The target is a universal stress protein from Rhodobacterales: MYSNILVPIALDNEDDRTPQALNIAKTLAADGATITLLHVVEAVPSYAISYISSDILDATRKGIESEMARLAAENGANSVVIEGHAGRSILDYAEEQGNDLIVIASHRPGMQTLLLGSTATHVVRHALCSVHVLR

The starting binder is a nanobody, numbered sequentially along its chain: QVQLQESGGGVVGPGGSLRLACAFSGREPRMMVLAWFRQTPGEERDFVAAISGVPKVSSYGDFVEGRFTITRDNAKNTVNLQMNFLKPEDTADYYCAALNLRALAFSSLYWGQGTQVTVSS

Backbone model:
């Protein structure tokens, strides 16, 4: 069905839908399709910069990269970590890499089931490829 | 949600030692920067120490001068601050903090309730 699938993931305490997103990606994948897990590292807020050394931030980035690589290996997928605004970075990556499907979870701390998270909303509104939103 | 609870504060003489502990919760604490800050009444919080997850890299405020060591135990979900050669100017409330840098969620600093350290003759 799809040959180049992008799965953005959040790696936080409140996002446990990565297995579901991977199942959807694998179900919709054509034979020989590529599945890529993507994590976007958001910029450090200005209020934190004066306290945190660049060595600490680099180590945290490397820890994220290692965790992503582990998840990708367990699922026969590729992993990518980039820095930027989550929604824009997902869209730019998908366009540059020719992804034909994005599988994205609606990230909701709390009980508001009528609203998509800001990242999912941005991706749905602006993607040039198919988007599957996991609710 | 990240929750933090400090312990180990108390009263000690100059040159003495204390070990502060902070228990934290979180699904992926290895992705967080964990830190200690301190505050004296009427002043802003001062940075004491921070440590990344995996790999572990630590940094310290200038006033520490090699006297304190931050460590973390990811299996026990704790971060510790070993404080040696304590001086009266180290008297403060000490706070555990966590910073979450993951995408699809906003980064923030989470704070514990604090534990008092008093260094007196």
């Amino acid at each position: 069905m799809y040959s180049n699938i992008l799965v953005p993931i959040a790696l936080d305490n409140e996002d446990d839908r990565t297995p579901q997103a991977l199942n959807i990606a694998k179900t919709l994948a054509a034979d020989g399709a590529t599945i890529t897990l993507l994590h976007v590292v958001e910029a450090v807020p200005s209020y934190a910069i004066s306290y945190i050394s660049s060595d600490i931030l680099d180590a945290t980035r490397k820890g994220i990269e290692s965790e992503m690589a582990r998840l990708a290996a367990e699922n026969g997928a590729n992993s990518v970590v980039i820095e930027g605004h989550a929604g824009r970075s997902i869209l730019d990556y998908a366009e540059e890499q020719g992804n034909d499907l994005i599988v994205i979870a609606s990230h909701r701390p709390g009980m508001q089931t009528l609203l998509l998270g800001s990242t999912a909303t941005h991706v749905v509104r602006h993607a040039l490829c198919s988007v599957h939103v996991l609710r | 949600q990240v929750q933090l609870q400090e312990s180990g504060g108390g009263v000690v003489g100059p040159g003495g030692s204390l070990r502060l502990a902070c228990a934290f919760s979180g699904r992926e604490p290895r992705m967080m920067v964990l830190a200690w800050f301190r505050q004296t009444p009427g002043e802003e919080r001062d940075f004491v120490a921070a440590i990344s997850g995996v790999p572990k890299v630590s940094s310290y405020g200038d006033f520490v001068e090699g006297r304190f060591t931050i460590t973390r135990d990811n299996a026990k979900n704790t971060v510790n601050l070993q404080m040696n050669f304590l001086k009266p100017e180290d008297t403060a409330d000490y706070y555990c903090a966590a910073l979450n840098l993951r995408a699809l969620a906003f980064s923030s600093l989470y704070w514990g309730q604090g534990t008092q350290v008093t260094v007196s003759s």

All structures and binding changes here are computed predictions, not laboratory measurements.

A quick check on V57K in the binder: predicted gain, loss, or wash?

Prediction: A wash. Val57, in the binder's CDR2 loop, rests against Asp55, Ile56 and Ala59 on a target helix. Lysine keeps the two nonpolar contacts, probably through its long hydrocarbon stem, but loses Asp55 and forms no salt bridge with it. The starting design remains the baseline.

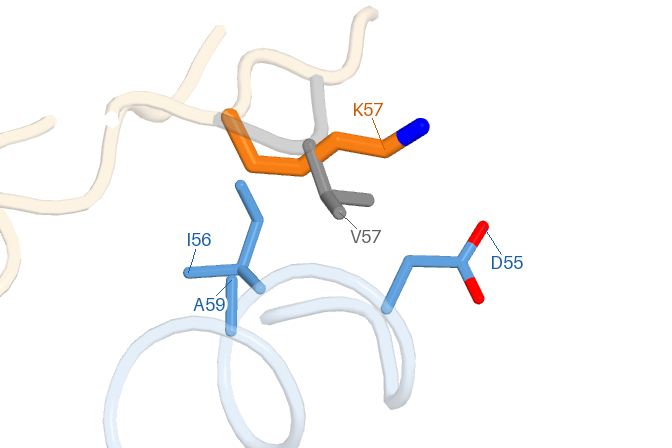
V57K beside target Asp55, Ile56 and Ala59, with the old side chain gray, the new one orange and target residues blue. Each close-up shows one of several predicted models, with close polar atoms joined by dashes; the description keeps to bonds found in a majority of the models.

Is the nanobody expected to bind worse than the baseline after E28Y/M32L?

Prediction: No, it binds better. In CDR1, Glu28 only grazes target Leu11 and Asn13. Tyr28 lies against target Leu11, Asp12, Asp16 and Glu67, hydrogen-bonds to Asp16, and bonds to Asn13 through its backbone. Leu32 reaches target Asn13, whereas Met32 had no regular partner, and binder Arg27 gains a salt bridge with target Asp16. A neutral ring plausibly suits this acidic patch better than a carboxylate, although the two replacements are not tested separately. Both enter the baseline.

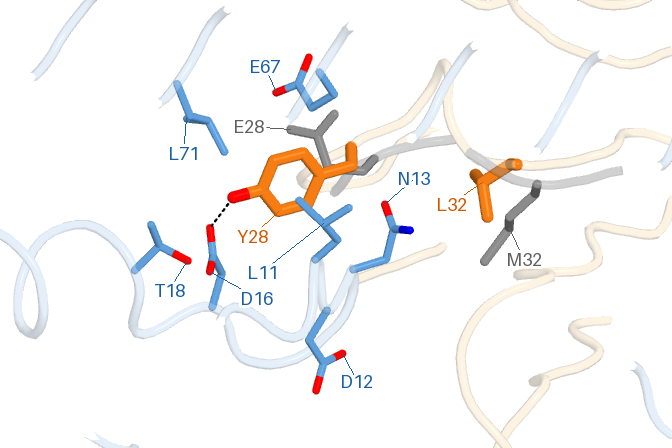
E28Y/M32L with target Leu11, Asp12, Asn13, Asp16 and Glu67.

Does P55G/F106L cost anything in modelled binding?

Prediction: No cost; binding holds. Glycine gives up the contact between CDR2 Pro55 and target Ala59. In CDR3, where Phe106 had no lasting contact, the Leu106 backbone hydrogen-bonds to target Glu42. Binder Gly53 gains a backbone bond to target Thr60, while binder Arg27 loses packing against target Asn13 and Asp16. The gains and losses may cancel, and the baseline is unchanged.

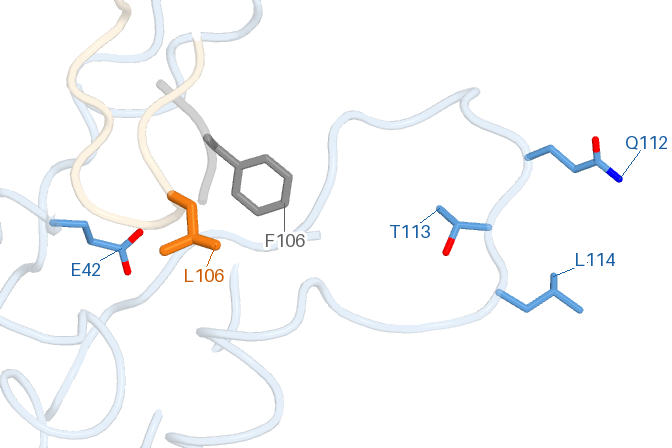
F106L with target Glu42, Gln112, Thr113 and Leu114.

If the baseline acquires R102G/F106P, which way would predicted binding move?

Prediction: Upward, most likely. CDR3 loses the salt bridge from Arg102 to target Asp12, and Gly102 makes no consistent contact in its place. Pro106, unlike the phenylalanine, meets target Leu115, and binder Leu101 settles against target Val44 and Thr60. A flexible glycine and a rigid proline may reshape the loop enough to outweigh the loss of both this salt bridge and that of binder Arg27. The pair is carried forward.

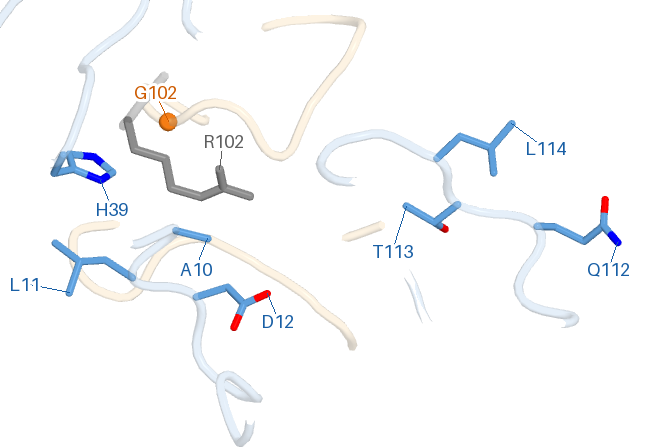
R102G with target Ala10, Leu11, Asp12 and His39.

Which tag fits the A103L/P106R mutant: better, worse, or tie?

Prediction: Tie. In CDR3, Leu103 reaches target Asp12, where alanine had no stable partner. Arg106 exchanges proline's contact with target Leu115 for a backbone hydrogen bond to target Glu42. Leucine against an acid is a poor chemical match, and a backbone bond makes no use of arginine's charge, which may be why nothing is gained. Neither replacement is kept.

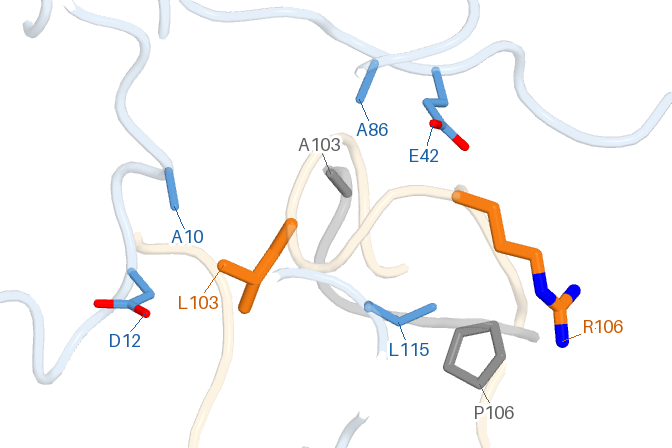
A103L/P106R with target Ala10, Asp12, Glu42, Ala86 and Leu115.

A quick check on Y28D/A103G: computed gain, loss, or wash?

Prediction: A loss. In this baseline, binder Tyr28 holds target Asn13 through packing and backbone hydrogen bonds, while Asp28 keeps no persistent contact. Gly103 adds a backbone bond to target Asp12 that alanine lacked. Returning a negative charge to the edge of an acidic target loop is the likelier cause, though the glycine may contribute. The baseline stands.

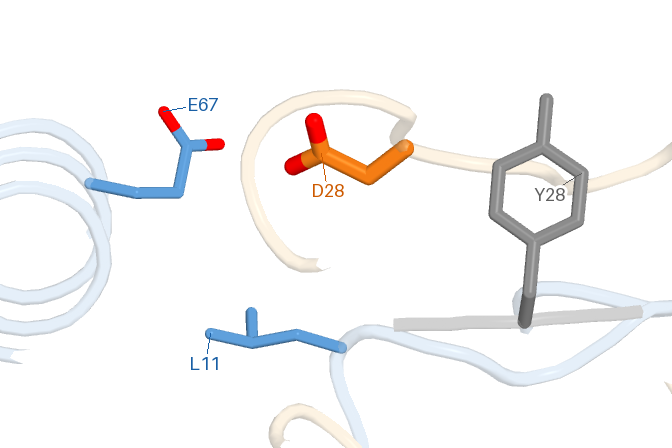
Y28D with target Leu11 and Glu67, the old binder laid onto the new pose.

Is the M31T/A103V mutant expected to be a worse binder than the baseline?

Prediction: Yes, it binds worse. CDR1 Met31 covers Gly63 and Ile64 on a target helix, and the shorter threonine retains only Ile64. Val103 merely brushes target Ala10, His39 and Val40, adding little over alanine. Binder Phe47 also parts from target Tyr51, and binder Pro55 from target Ala59. Thinner nonpolar coverage may explain the decline, and both replacements are dropped.

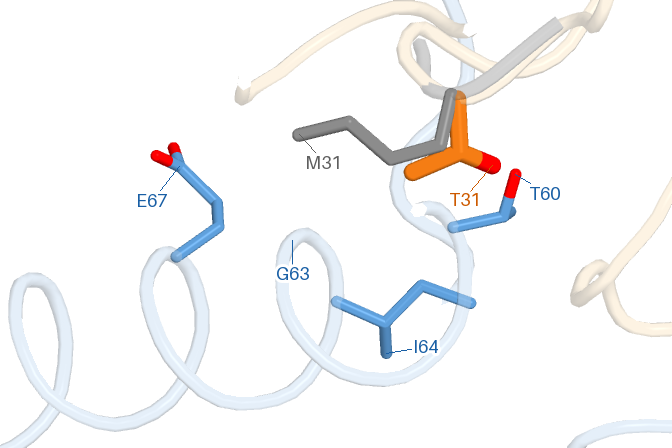
M31T with target Thr60, Gly63, Ile64 and Glu67.

Does M31L/L99F/L104S cost anything in predicted binding to the target?

Prediction: No, it gains binding. Leu31 keeps methionine's contacts with target Gly63 and Ile64 and adds Leu11 and Glu67. In CDR3, Leu99 only skimmed target Ala48 and Ile52, whereas Phe99 sits against both and against Tyr51. Ser104 surrenders leucine's contact with target Leu116 and lies loosely near Ala10, Val40 and Glu42. Fuller packing of two largely nonpolar patches is a reasonable explanation, but no single replacement can take the credit. All three join the baseline.

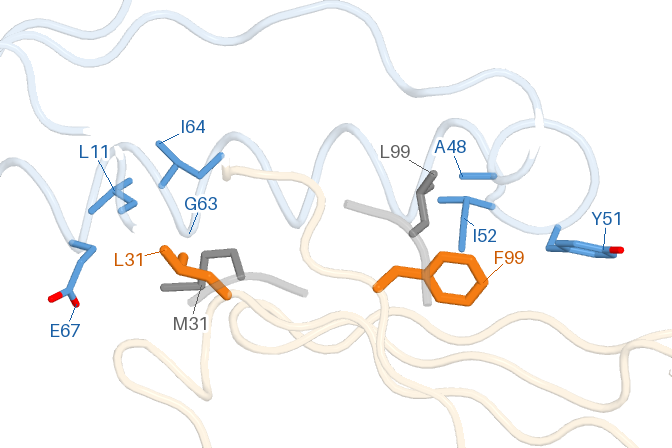
M31L/L99F with target Leu11, Ala48, Tyr51, Ile52, Gly63, Ile64 and Glu67.

Supposing the baseline takes on S52N/L109K, where would modelled binding go?

Prediction: Probably nowhere; it stays flat. CDR2 Ser52 hardly meets the target, while Asn52 hydrogen-bonds to target Thr60 and the backbone of Ala59. In CDR3, Lys109 leans on target Tyr47 as leucine did. Binder Phe99, however, loses target Ala48 and Ile52, so the new polar bonds may only make up for lost packing. The baseline stays as it is.

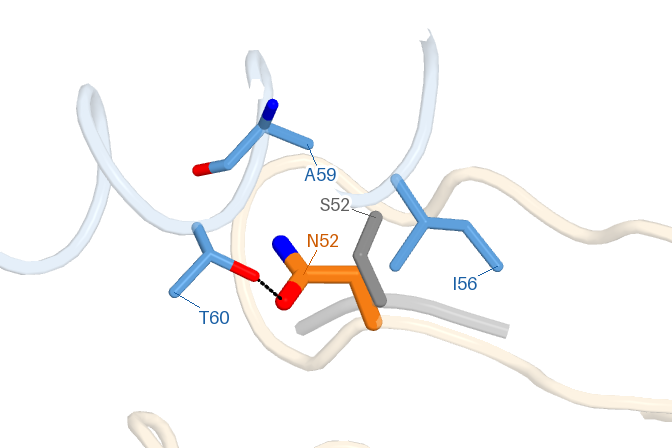
S52N with target Ile56, Ala59 and Thr60.

How should the Y28F mutant be tagged: better, worse, or tie?

Prediction: Worse. This replacement removes only the hydroxyl of binder Tyr28. The ring still contacts target Leu11, Asp12 and Glu67, but both the hydrogen bond and the packing with Asp16 disappear. Binder Arg27 and Leu32 each lose a contact with target Asn13 too. The hydroxyl therefore matters in the model, probably because its bond helps position CDR1 on the target loop. Tyrosine stays.

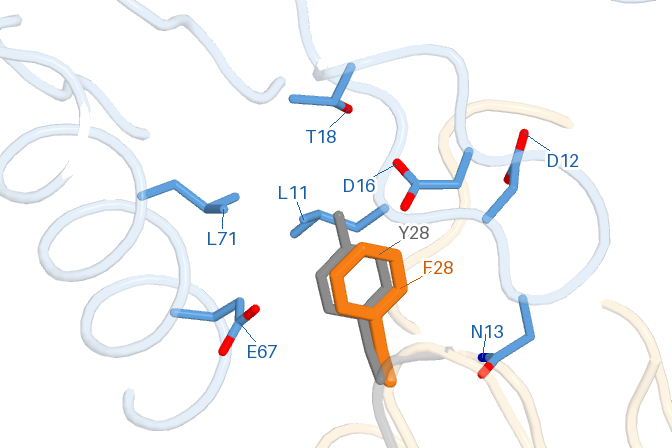
Y28F with target Leu11, Asp12, Asn13, Asp16 and Glu67.

A quick check on G102W/L109V: is the expected result a gain, a loss, or a wash?

Prediction: A wash. In CDR3, Trp102 preserves glycine's backbone hydrogen bond to target His39 and adds packing against Thr60 and Ile64. Val109 keeps leucine's contact with target Tyr47, while binder Asn100 loses its packing with target Asn13. There is evidently room for a large ring, but the contacts do not explain why it brings no benefit. Neither replacement is adopted.

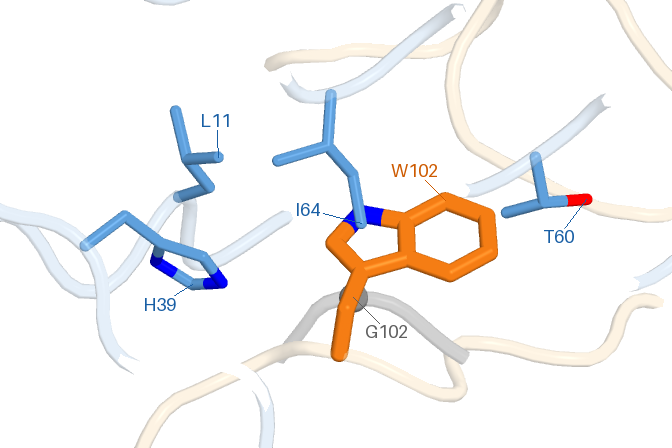
G102W with target Leu11, His39, Thr60 and Ile64.

After P29S/L101M/A103P, is predicted binding worse than the baseline's?

Prediction: Yes, it is worse. Locally, CDR3 gains contacts: Met101 firms up leucine's faint ones with target Val44, Leu57 and Thr60, and Pro103 meets target Glu42, where alanine only grazed Ala10 and Leu11. In CDR1, serine and proline alike scarcely reach target Asn13, yet binder Arg27 and Leu32 lose contacts with it. Pro29 may brace its loop, though this triple mutant cannot establish that. The baseline is retained.

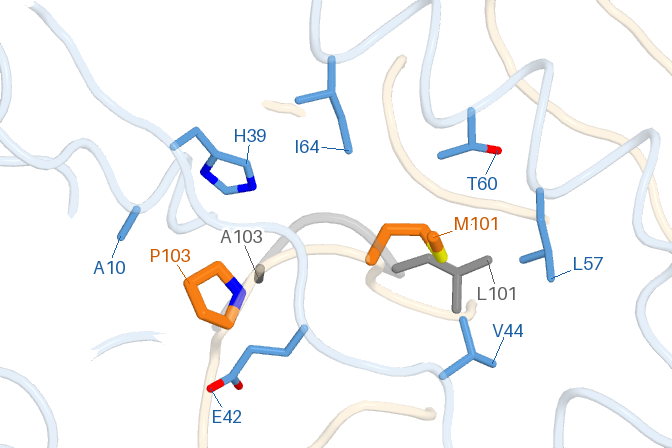
L101M/A103P with target Glu42, Val44, Leu57 and Thr60.

Does A105P carry any cost in computed binding?

Prediction: No, it gains binding. CDR3 Ala105 has no regular target partner, and proline only brushes target Glu42. The larger change is next door, where binder Ser104 now hydrogen-bonds to target Glu42 and the backbone of Val40. Binder Phe99 also adds target Tyr47. Proline restricts backbone rotation, so it probably helps by holding the loop in a shape that presents its neighbours well. The mutant becomes the baseline.

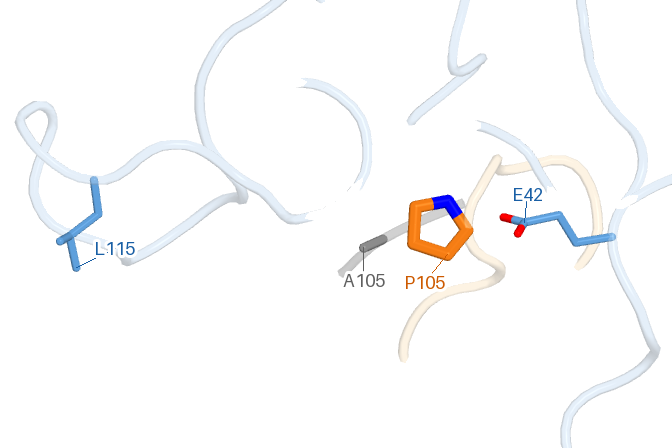
A105P with target Glu42 and Leu115.

Were the baseline to acquire V54L/F99L, in which direction would predicted binding move?

Prediction: Downward, most likely. Binder Phe99 spans target Tyr47, Ala48, Tyr51 and Ile52, but leucine reaches only Tyr47. In CDR2, Leu54 loses valine's backbone-to-backbone hydrogen bond with target Gly63. The result fits a preference for a broad aromatic side chain at binder position 99, although the missing bond could matter as well. Neither replacement is carried forward.

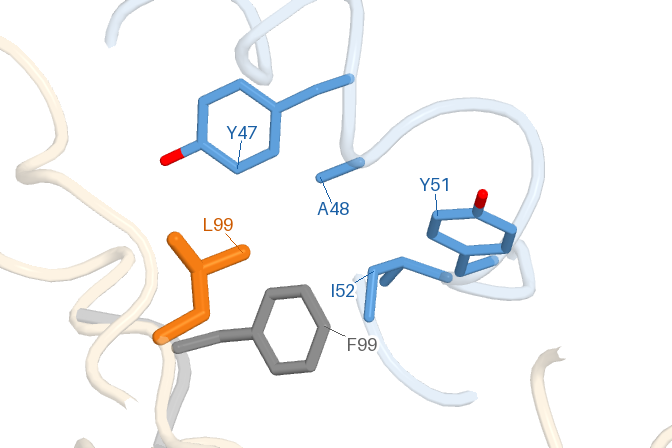
F99L with target Tyr47, Ala48, Tyr51 and Ile52.

Which label belongs on the R27K/L31F mutant: better, worse, or tie?

Prediction: Worse, by a wide margin. In CDR1, Lys27 keeps the positive charge but loses arginine's salt bridge with target Asp16 and its backbone-to-backbone bond with Asn13. Phe31 touches the same target residues as leucine, yet farther off, binder Phe99 loses target Tyr51 and binder Leu109 loses target Tyr47. Lysine may lack the geometry for the bridge, or the bulkier ring may disturb how the binder sits. The baseline keeps Arg27 and Leu31.

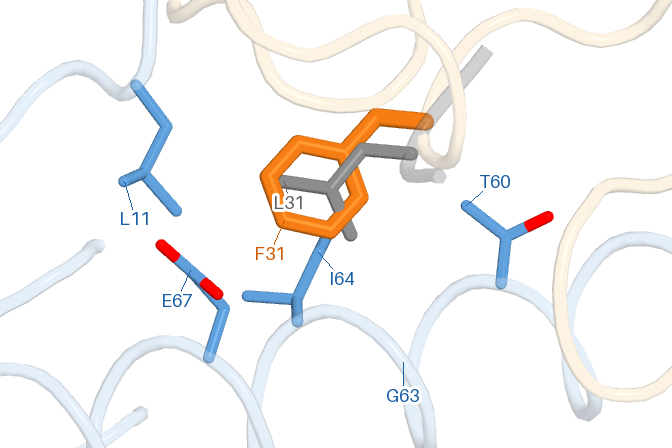
L31F with target Leu11, Thr60, Gly63, Ile64 and Glu67.

A quick check on Y28N/P55G: modelled gain, loss, or wash?

Prediction: A large loss. Binder Asn28 makes hydrogen bonds with target Asp12 and Asn13, but lacks tyrosine's broad packing and its bond to Asp16. Gly55 loses proline's contacts with target Ala59 and Lys62, and the binder shifts on the target. P55G was tolerated in an earlier combination, which points toward position 28, though Pro55 now has more contact to lose. The baseline is unchanged.

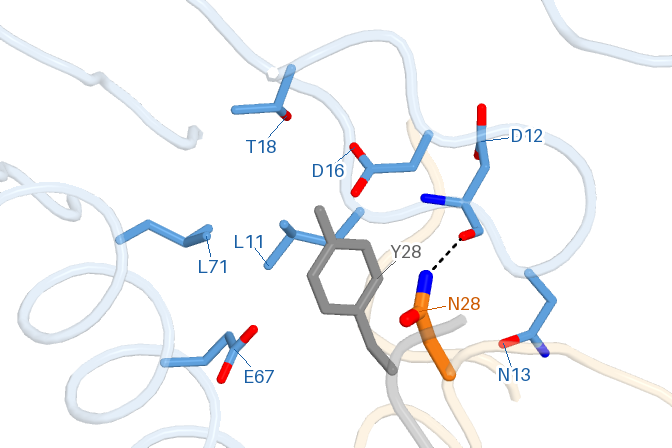
Y28N with target Leu11, Asp12, Asn13, Asp16 and Glu67.

Is P29S/P106R/S108Y predicted to leave a worse binder than the baseline?

Prediction: Yes, it binds worse. Binder Pro106 rests on target Pro45, whereas arginine loses that contact and brings its charge close to target Arg108. Binder Tyr108 makes no more of target Tyr47 than serine did. Ser29 still only grazes target Asn13, and binder Arg27 and Leu32 again lose contacts there. Repulsion may contribute, but P106R was tolerated in another setting, so a loosened CDR1 is also plausible. None of the three is kept.

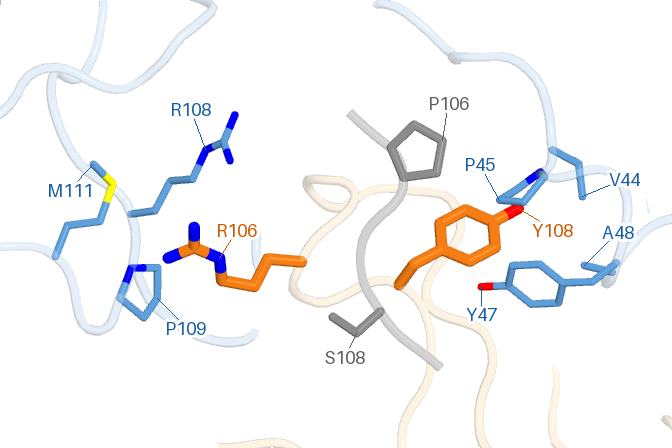
P106R/S108Y with target Pro45, Tyr47 and Arg108, the old binder laid onto the new pose.

Does L31I/S107A cost anything in expected binding?

Prediction: Yes, a great deal is lost. Binder Ile31 keeps target Gly63 and Ile64 and adds Thr60, but lets go of Leu11 and Glu67. In CDR3, Ala107 touches target Pro45 in place of serine's backbone bond to target Tyr47. The binder shifts, and its contacts around target Asn13 rearrange. Branching next to the backbone, shared by isoleucine and threonine, may fit position 31 poorly, though neither is tested alone. Both replacements are discarded.

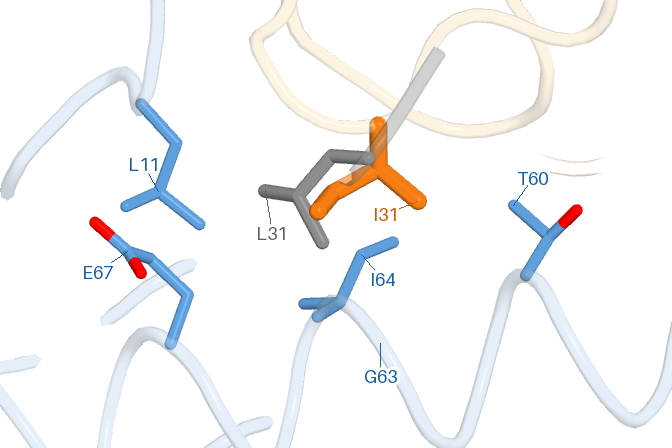
L31I with target Leu11, Thr60, Gly63, Ile64 and Glu67.

The best design overall carries E28Y/M31L/M32L/L99F/R102G/L104S/A105P/F106P. It is predicted to bind far better than the starting nanobody, and its interface is modelled with confidence.

Its sequence is: QVQLQESGGGVVGPGGSLRLACAFSGRYPRLLVLAWFRQTPGEERDFVAAISGVPKVSSYGDFVEGRFTITRDNAKNTVNLQMNFLKPEDTADYYCAAFNLGASPPSSLYWGQGTQVTVSS

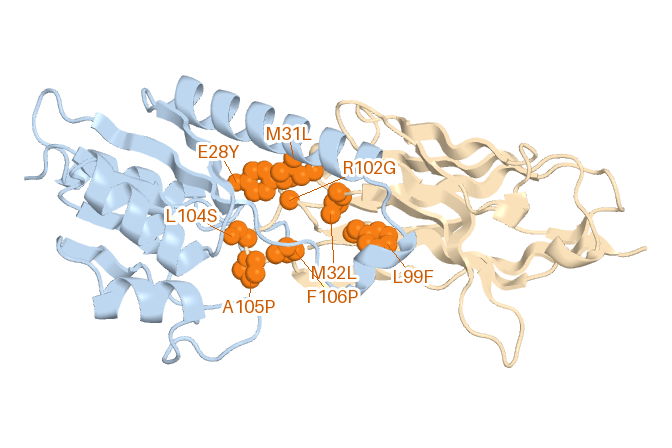
The whole final complex, with the target pale blue, the binder pale orange and the side chains that differ from the start as orange spheres.

The predictions favor a binder whose CDR1 grips the target's acidic loop from Leu11 to Asp16 and the helix around Ile64. Tyrosine at binder position 28 has the clearest support, supplying both a ring for packing and a hydroxyl for target Asp16. Evidence from combined replacements also favors Arg27 for its salt bridge, Pro29 as a likely brace, Leu31 to span the target loop and helix, and Leu32 against target Asn13.

In CDR3, the predictions favor an aromatic Phe99 on the target patch of Tyr47, Ala48, Tyr51 and Ile52, where framework Phe37 and Phe47 also meet target Tyr51. Beyond that, loop shape appears to count for more than bulk, with Pro105 probably setting up the hydrogen bonds of a small, polar Ser104, and Pro106 resting on target Pro45. Binder positions 52, 57, 102 and 109 tolerate the alternatives tried.

The predictions argue against an acid or a missing hydroxyl at binder position 28. Less firmly, they disfavor lysine at 27, serine at 29, an aromatic or beta-branched side chain at 31, a smaller side chain at 99, and positive charge near target Arg108. Extra contacts alone often bring no predicted gain, especially when existing ones on the target's acidic loop or tyrosine patch are lost along the way.